The target was a DUF222 domain-containing protein from Pseudonocardia.

Target sequence: MSPSTNQPLLTPRHLAMLRAVAAGRGEALCGCEPDLLIDGRFCDHLATHELFHAGLIITAEPGPIGRRVAADITDIGRQALTVA

Starting nanobody, numbered sequentially along the chain: EVQLQASGGGLVQAGGSLRLSCAASGRTLSTYLIAWFRQAPGKEREFVTAIHVFVNYTSYTDSVKGRFTISRDNAKNTVYLEMNSLKPEDTAVYYCATIDTVNTSGIPRASGYDYWGQGTQVTVSS

Predicted starting complex, target first:
Amino acid sequence: MSPSTNQPLLTPRHLAMLRAVAAGRGEALCGCEPDLLIDGRFCDHLATHELFHAGLIITAEPGPIGRRVAADITDIGRQALTVA
Amino acid sequence: EVQLQASGGGLVQAGGSLRLSCAASGRTLSTYLIAWFRQAPGKEREFVTAIHVFVNYTSYTDSVKGRFTISRDNAKNTVYLEMNSLKPEDTAVYYCATIDTVNTSGIPRASGYDYWGQGTQVTVSS
């Protein structure tokens, strides 16, 4: 039984991460599954995975594994903030 | 892998209604956008509608606006297409599809989808 497979709703955590990325405070650590840092601190891995794969955030440029690059909010991500 | 199963098709009179279902199984953690396409005999597959699971984002092709409604039941991992005021020109095989990572703006094209379900036949008689 895996309840996480059935409930990808935007949580206060997701919205806080999106707002921080929109404010220019987000960096991505490049890799197969990028990590997100806000103000230099790592965010929850599951929430990060969900934001990247749902297309709400993106890396500003490609980079090799381990490089930090800016994280940007997408148009879909901005829509998520206006609905919230 | 993601497996999709479209169902609910059938024969209906013009003006009637049908509800299609697209059930996803397998690795469903990456199914953030589900789309419906349809293909009439001798024609290219065309976009009908899509829904995003996180945001209130739905998109419809012009010919179905006001008649078709897409929705999602996250508890059942199922997307529904409610079709009302059906017309003979809605006759087609309907397919659902999803994409591994939602990427880009704009209207999705069939070539951009990674996983496709088997189709379900909808036939609307006059």
């Amino acid at each position: 039984m895996s309840p996480s497979t059935n409930q990808p709703l935007l949580t206060p955590r997701h919205l806080a991460m999106l707002r921080a990325v929109a404010a220019g405070r987000g960096e991505a650590l490049c890799g197969c599954e990028p990590d997100l840092l806000i103000d230099g601190r790592f965010c929850d891995h599951l929430a990060t995975h969900e934001l990247f794969h749902a297309g709400l955030i993106i890396t500003a440029e490609p980079g090799p594994i381990g490089r930090r690059v800016a994280a940007d909010i997408t148009d879909i991500g901005r829509q998520a903030l206006t609905v919230a | 892998e993601v497996q999709l199963q479209a169902s609910g098709g059938g024969l209906v009179q013009a003006g009637g209604s049908l509800r299609l279902s697209c059930a996803a199984s397998g690795r469903t953690l990456s199914t953030y956008l589900i789309a419906w396409f349809r293909q009439a005999p001798g024609k290219e597959r065309e976009f009908v509608t899509a829904i995003h699971v996180f945001v209130n984002y739905t998109s419809y092709t012009d010919s179905v606006k006001g008649r078709f409604t897409i929705s999602r039941d996250n508890a059942k991992n199922t997307v529904y297409l409610e079709m009302n005021s059906l017309k003979p020109e809605d006759t087609a095989v309907y397919y659902c599809a999803t994409i591994d990572t939602v990427n880009t703006s704009g209207i999705p094209r069939a070539s951009g989808y990674d996983y496709w379900g088997q189709g379900t036949q909808v036939t609307v008689s006059s």

All structures and binding changes described here were computed from modelled interfaces rather than measured.

## Round 1: V53L and N56G

Swapping V53L and N56G into CDR2 was predicted to make the nanobody a stronger binder. The starting design could not be placed reliably on the target, but this variant could. Leu53 only grazed target Leu9 and Gly56 made no lasting contact, so the gain may have come from loop shape, since glycine permits unusual backbone angles. The variant became the baseline.

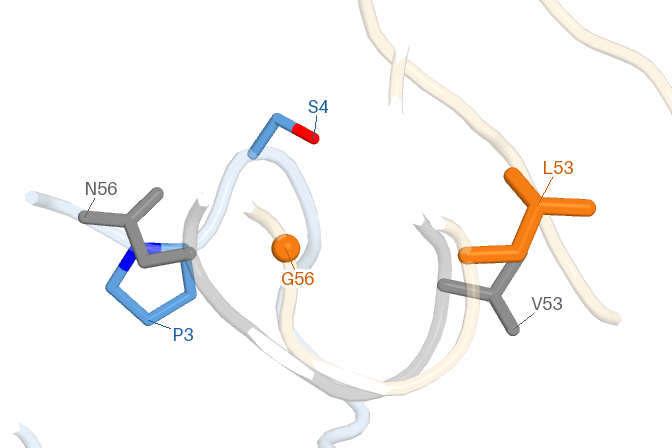
V53L and N56G near target Pro3 and Ser4 (blue), with old side chains gray, new ones orange and the old binder overlaid on the new pose. Dashes in these pictures mark polar contacts in a single prediction; the description keeps to bonds found in a majority of the models.

## Round 2: Y32N and V102A

With Y32N in CDR1 and V102A in CDR3, predicted binding appeared greatly diminished. Binder Tyr32 had rested against target Glu50, His53 and Ala54, while Val102 had touched target Ala54 and shared a backbone hydrogen bond with His53. Shrinking both side chains probably removed support along this helix, and no reliable binding mode remained.

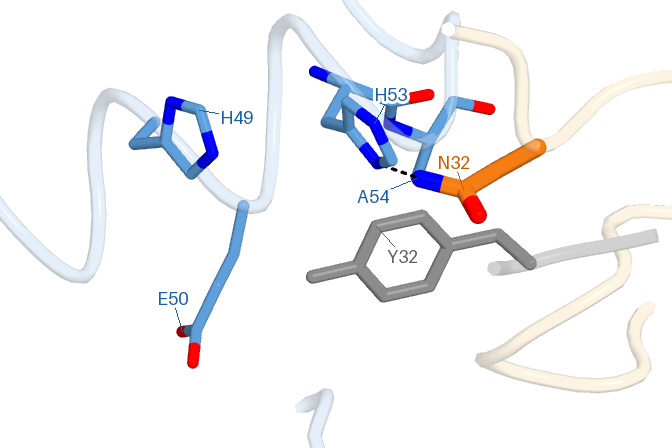
Y32N beside target Glu50, His53 and Ala54.

## Round 3: H52F and D100E

Judged against the baseline, H52F in CDR2 and D100E in CDR3 conferred much weaker computed binding. Binder His52 had hydrogen-bonded to the backbone of target Ala54 and leaned on Ile76, whereas Asp100 had only brushed target His53. Phenylalanine cannot make that bond, which may be why the variant's placement became uncertain.

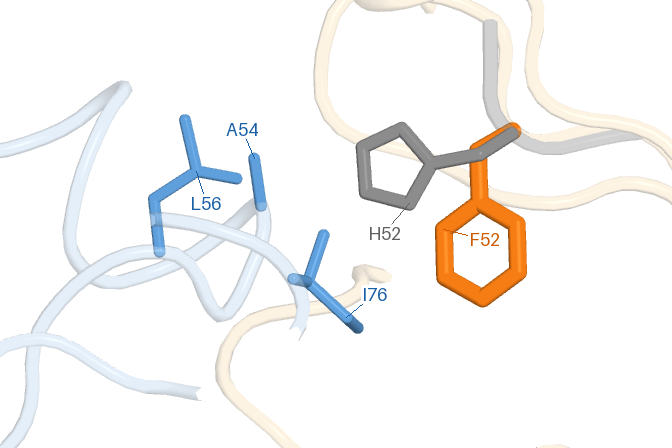
H52F overlaid on the baseline pose, near target Ala54, Leu56 and Ile76.

## Round 4: Y32R and T104R

With Y32R and the CDR3 substitution T104R, the nanobody was expected to bind far less avidly. It gave up the Tyr32 ring along with Thr104, which had nestled against target Gly55, Ile58 and Thr74. Long, charged arginines may have suited these surfaces poorly, but no dependable complex emerged to show how.

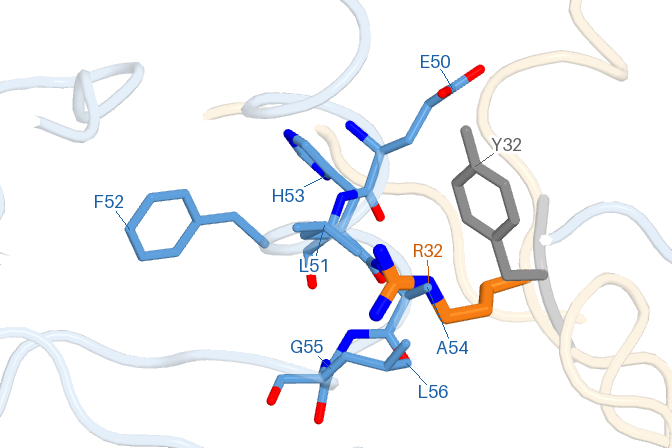
Y32R overlaid on the baseline pose, along target Glu50 to Leu56.

## Round 5: Y57I and V102I

Introducing Y57I in CDR2 and V102I in CDR3 gave a stronger predicted binder. Ile57 settled against target Gln79, which tyrosine had hardly reached, while Ile102 merely skimmed target Phe52 and His53, without valine's backbone bond.

The nanobody also shifted. Its Ser105 gained backbone hydrogen bonds with target Asp75 and Ile76, perhaps outweighing the loss of Tyr32's contact with target Glu50 and Thr104's with target Gly55 and Ile58. Both substitutions entered the baseline.

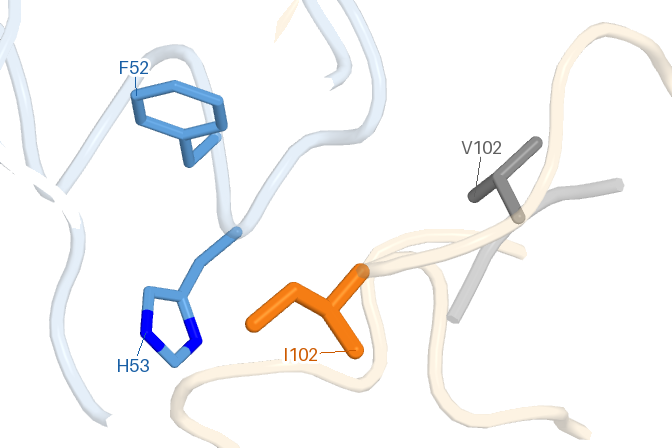
V102I near target Phe52 and His53, with the old binder overlaid on the new pose.

## Round 6: I102M

In the presence of I102M, modelled binding appeared diminished. Methionine lay against target Ala54 and Gly55, replacing isoleucine's light touch on Phe52 and His53. Closer contact did not help, possibly because a flexible side chain costs more to hold in place.

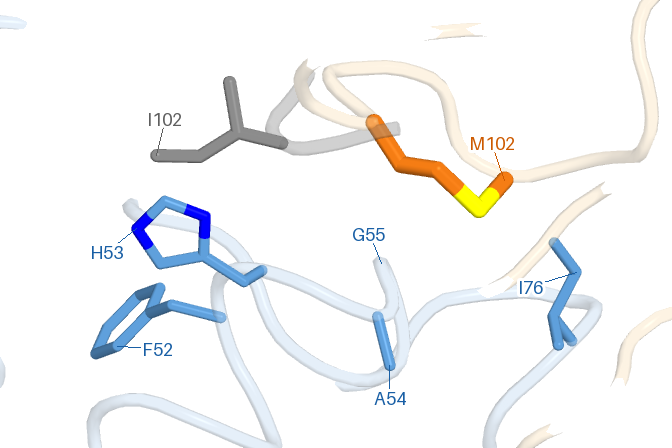
I102M among target Phe52, His53, Ala54 and Gly55.

## Round 7: F54Y

Relative to the baseline, F54Y in CDR2 conferred essentially no change in predicted binding. Binder Phe54 had contacted target Leu9, Leu10, His14, Glu50, Ala54 and Leu56, with a backbone hydrogen bond to Leu9. Tyrosine lost that bond and the His14 and Leu56 contacts, and binder His52 eased off target Ala54. The remaining packing apparently sufficed, but the baseline kept phenylalanine.

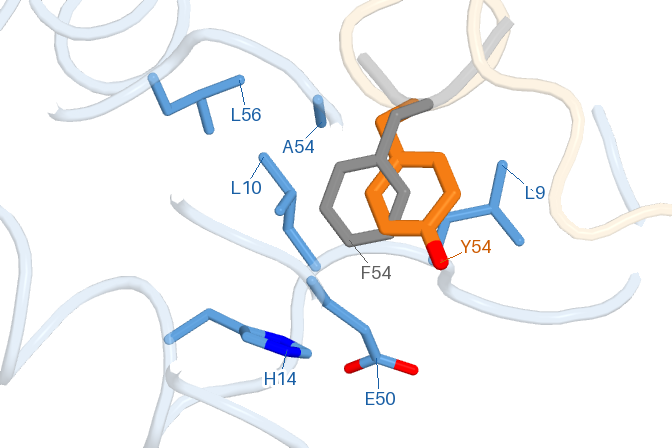
F54Y among target Leu9, Leu10, His14 and Leu56.

## Round 8: H52F and V55L

With H52F and V55L in CDR2, the nanobody was predicted to bind much less tightly. Binder Val55 had fitted against target Leu56 and Ala80, and the variant found no settled position. Leucine may have crowded that spot, although losing the hydrogen bond from binder His52 could also explain the result.

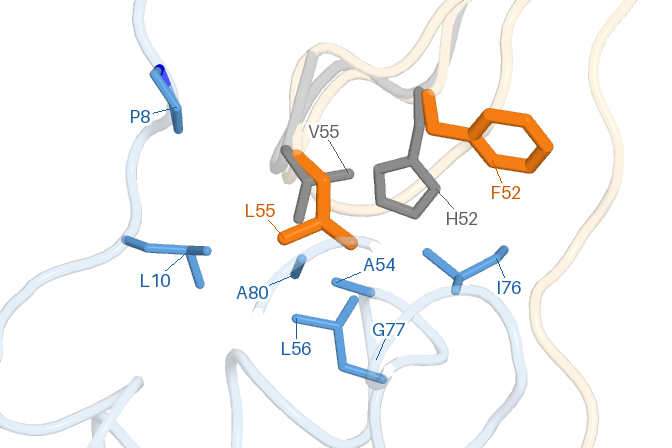
H52F and V55L overlaid on the baseline pose, near target Ala54, Leu56, Ile76 and Ala80.

## Round 9: Y32H and I102L

Swapping in Y32H and I102L left a far weaker predicted binder. His32 failed to keep tyrosine's hold on target His53 and Ala54, while Leu102 traded isoleucine's faint contacts for packing against target Ile76. Losing the CDR1 contact plausibly hurt, though neither substitution was tested alone.

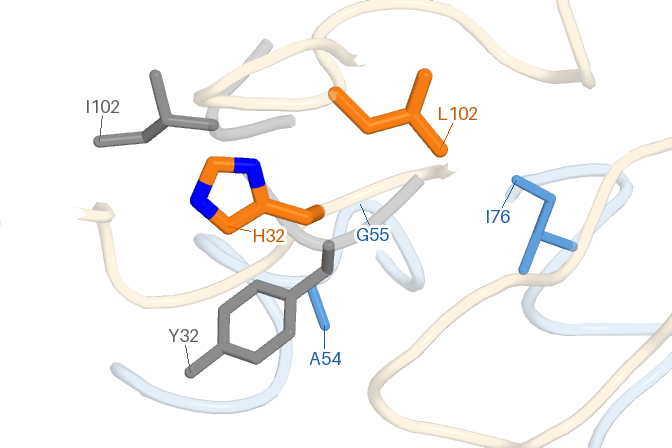
Y32H and I102L with target Ala54, Gly55 and Ile76, the old binder overlaid on the new pose.

## Round 10: V55M and I102Y

When V55M and I102Y were both present, computed binding appeared sharply reduced. Each replaced a compact, branched side chain with a larger one, at position 55 beside target Leu56 and Ala80 and at position 102 near target His53. Crowding was possible, but the complex was too uncertain to confirm it.

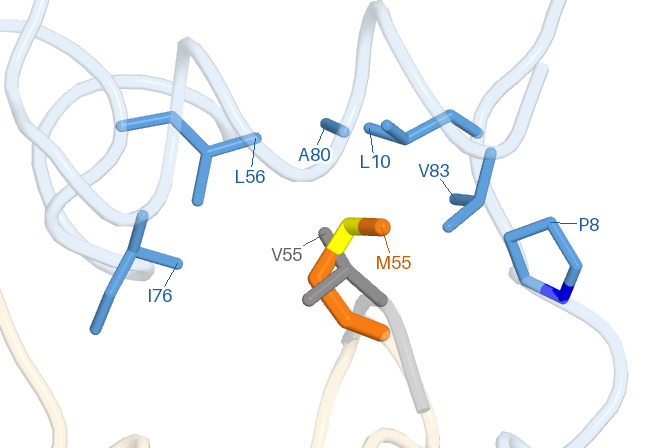
V55M near target Leu10, Leu56 and Ala80.

## Round 11: S105K

Compared with the baseline, S105K in CDR3 conferred weaker predicted binding. Lysine preserved serine's backbone hydrogen bonds with target Asp75 and Ile76, so the contacts did not explain the decline. Placing a positive charge near that aspartate produced no salt bridge.

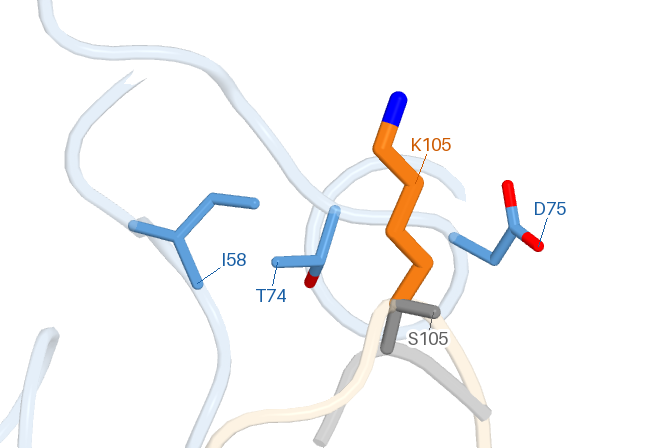
S105K beside target Ile58, Thr74 and Asp75.

## Round 12: F54N and T101M

Carrying F54N and the CDR3 substitution T101M, the nanobody was expected to bind far more weakly. No trustworthy arrangement on the target remained. Binder Thr101 had only grazed target Phe52 and His53, so the likelier cause was putting small, polar asparagine where phenylalanine had covered the target's leucines, though methionine may have contributed.

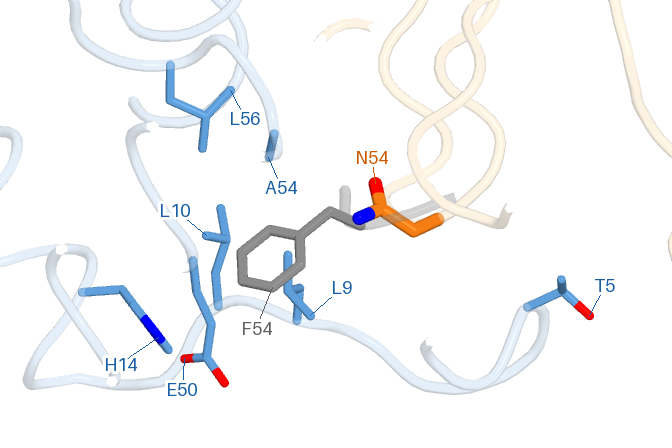
F54N among target Leu9, Leu10, His14 and Leu56.

## Round 13: G106V

Putting G106V into CDR3 left an about equally good binder in the prediction. Glycine had scarcely reached target Ile76, whereas valine rested on Asp75. A nonpolar group probably gains little against a charged residue, and the baseline retained glycine.

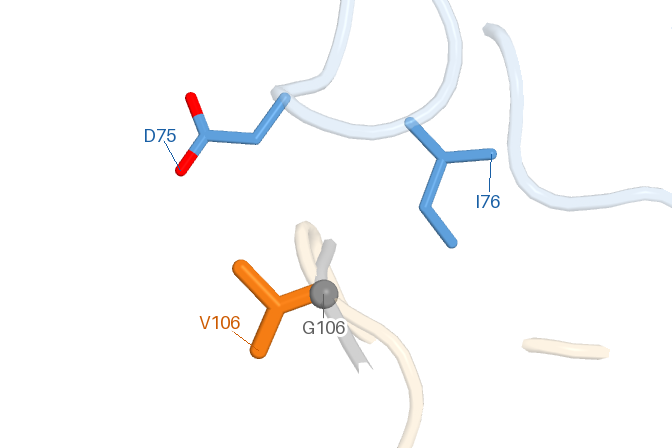
G106V beside target Asp75 and Ile76.

## Round 14: I102Y

In the presence of I102Y alone, predicted binding appeared diminished. Like methionine, tyrosine lay on target Ala54 and Gly55 instead of brushing Phe52 and His53, suggesting that longer side chains fitted less well here. A new hydrogen bond from the backbone of binder Ile70 to target Asn6 did not compensate.

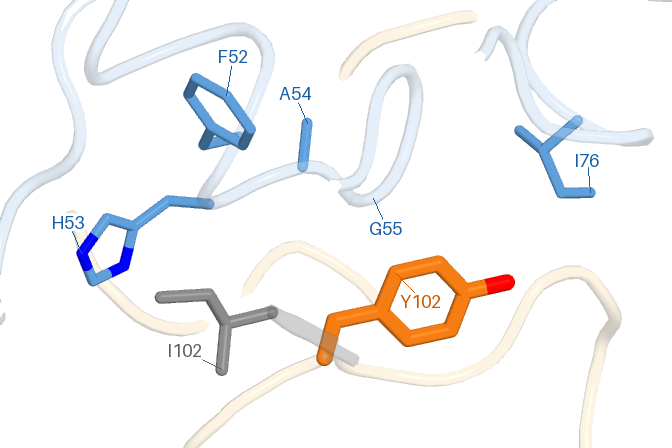
I102Y among target Phe52, His53, Ala54 and Gly55.

## Round 15: V55W and I102S

Set against the baseline, V55W and I102S conferred much poorer modelled binding. The variant could not be positioned with any certainty. Tryptophan may have overfilled valine's place by target Leu56 and Ala80, while serine removed nonpolar bulk from CDR3.

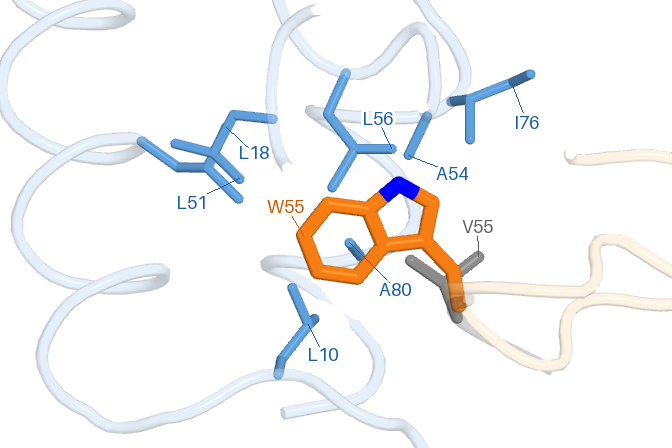
V55W overlaid on the baseline pose, near target Leu10, Leu56, Ile76 and Ala80.

## Round 16: T104E

With T104E, the nanobody was predicted to bind more avidly. Glutamate, like threonine, only skirted target Gly55 and Thr74, but binder Ile102 now pressed against target Ile76. The benefit may therefore have been indirect, through an adjustment of CDR3. T104E joined the baseline.

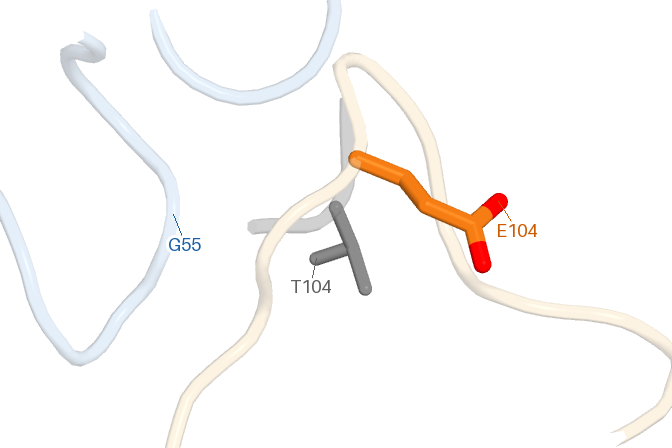
T104E beside target Gly55.

## Round 17: F54L and D100R

Swapping in F54L and D100R left predicted affinity about the same. The nanobody repositioned, and its Leu54 kept contact with target Leu9 and Leu10 but lost His14, Ala54 and Leu56. It also made the backbone bond to target Leu9, which the current baseline lacked. Arg100, like aspartate, hardly met target His53. Leucine seemed an adequate hydrophobic stand-in, but neither substitution was kept.

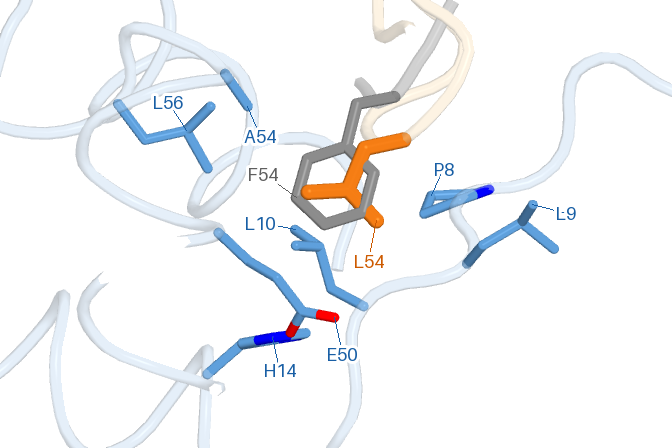
F54L among target Leu9, Leu10, His14 and Leu56.

## Round 18: R27K and S105T

With R27K in CDR1 and S105T in CDR3, computed binding appeared reduced. Neither residue at position 27 engaged the target steadily, and Thr105 preserved serine's hydrogen bonds. However, binder Ile57 and Ile102 both lost contact with target Ile76. That may have outweighed new hydrogen bonds from binder Phe54 and Arg72 to target Leu9 and Thr5, respectively, and Phe54's added contact with target Glu50.

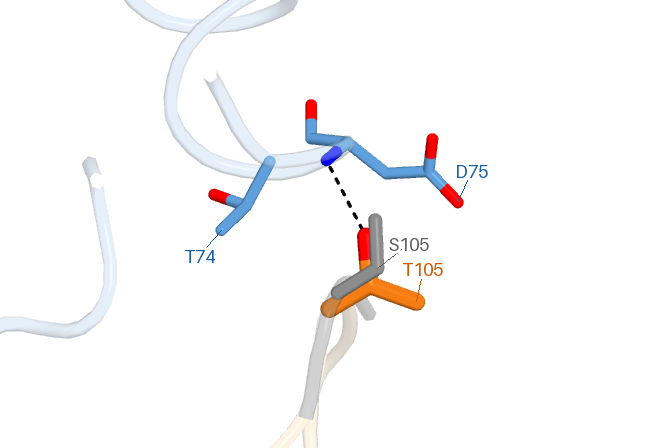
S105T beside target Thr74 and Asp75.

## Round 19: I102V

Judged against the baseline, the reversion I102V conferred far weaker predicted binding. In this baseline, Ile102 shared a backbone hydrogen bond with target His53 and contacted Ala54, Gly55 and Ile76. Valine, a carbon shorter, kept all but the Ile76 contact. Binder Ile57 also left target Ile76, and Ser105 lost its bonds to target Asp75, suggesting that isoleucine's extra reach supported neighbouring contacts too.

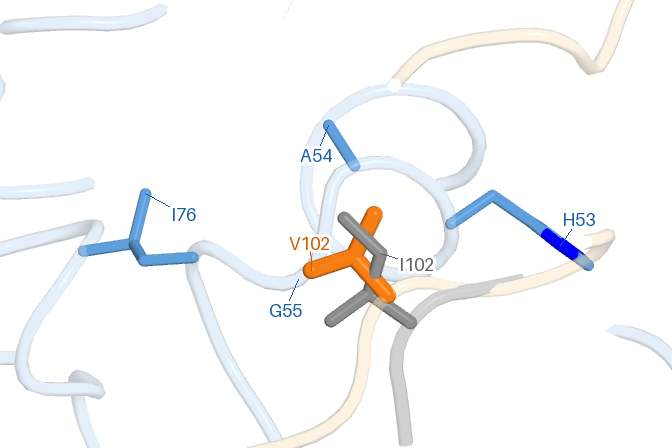
I102V among target His53, Ala54, Gly55 and Ile76.

## The resulting design

The best design was the round 16 baseline, carrying V53L, N56G, Y57I, V102I and T104E. Its predicted binding was far better than that of the starting nanobody, with moderate confidence in the modelled interface.

Final sequence: EVQLQASGGGLVQAGGSLRLSCAASGRTLSTYLIAWFRQAPGKEREFVTAIHLFVGITSYTDSVKGRFTISRDNAKNTVYLEMNSLKPEDTAVYYCATIDTINESGIPRASGYDYWGQGTQVTVSS

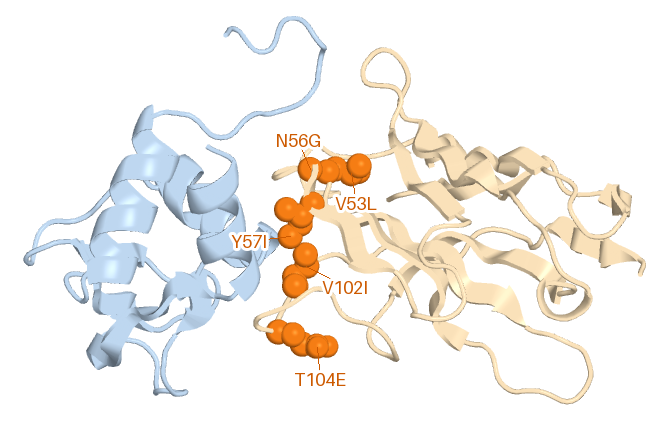
The final complex, with the target pale blue, the binder pale orange and side chains changed from the start as orange spheres.

The predictions favored a binder that covered the target's nonpolar side chains and hydrogen-bonded to its backbone. In CDR2, that meant a sizeable hydrophobic or aromatic residue at 54 against target Leu9 and Leu10, compact Val55 against target Leu56 and Ala80, and His52 bonding to target Ala54. The binder's aromatic Tyr32 and hydrogen-bonding Thr101 held target His53. Binder His52, Ile57 and Ile102 converged on target Ile76, while small Ser105 paired with the backbone of target Asp75 and Ile76. Glutamate was preferred to threonine at 104 despite little direct contact.

The predictions disfavored valine, methionine or tyrosine in place of binder Ile102, and lysine at 105. On evidence from paired substitutions only, they also argued against replacing Tyr32 or His52, enlarging Val55, or putting a small polar residue at 54.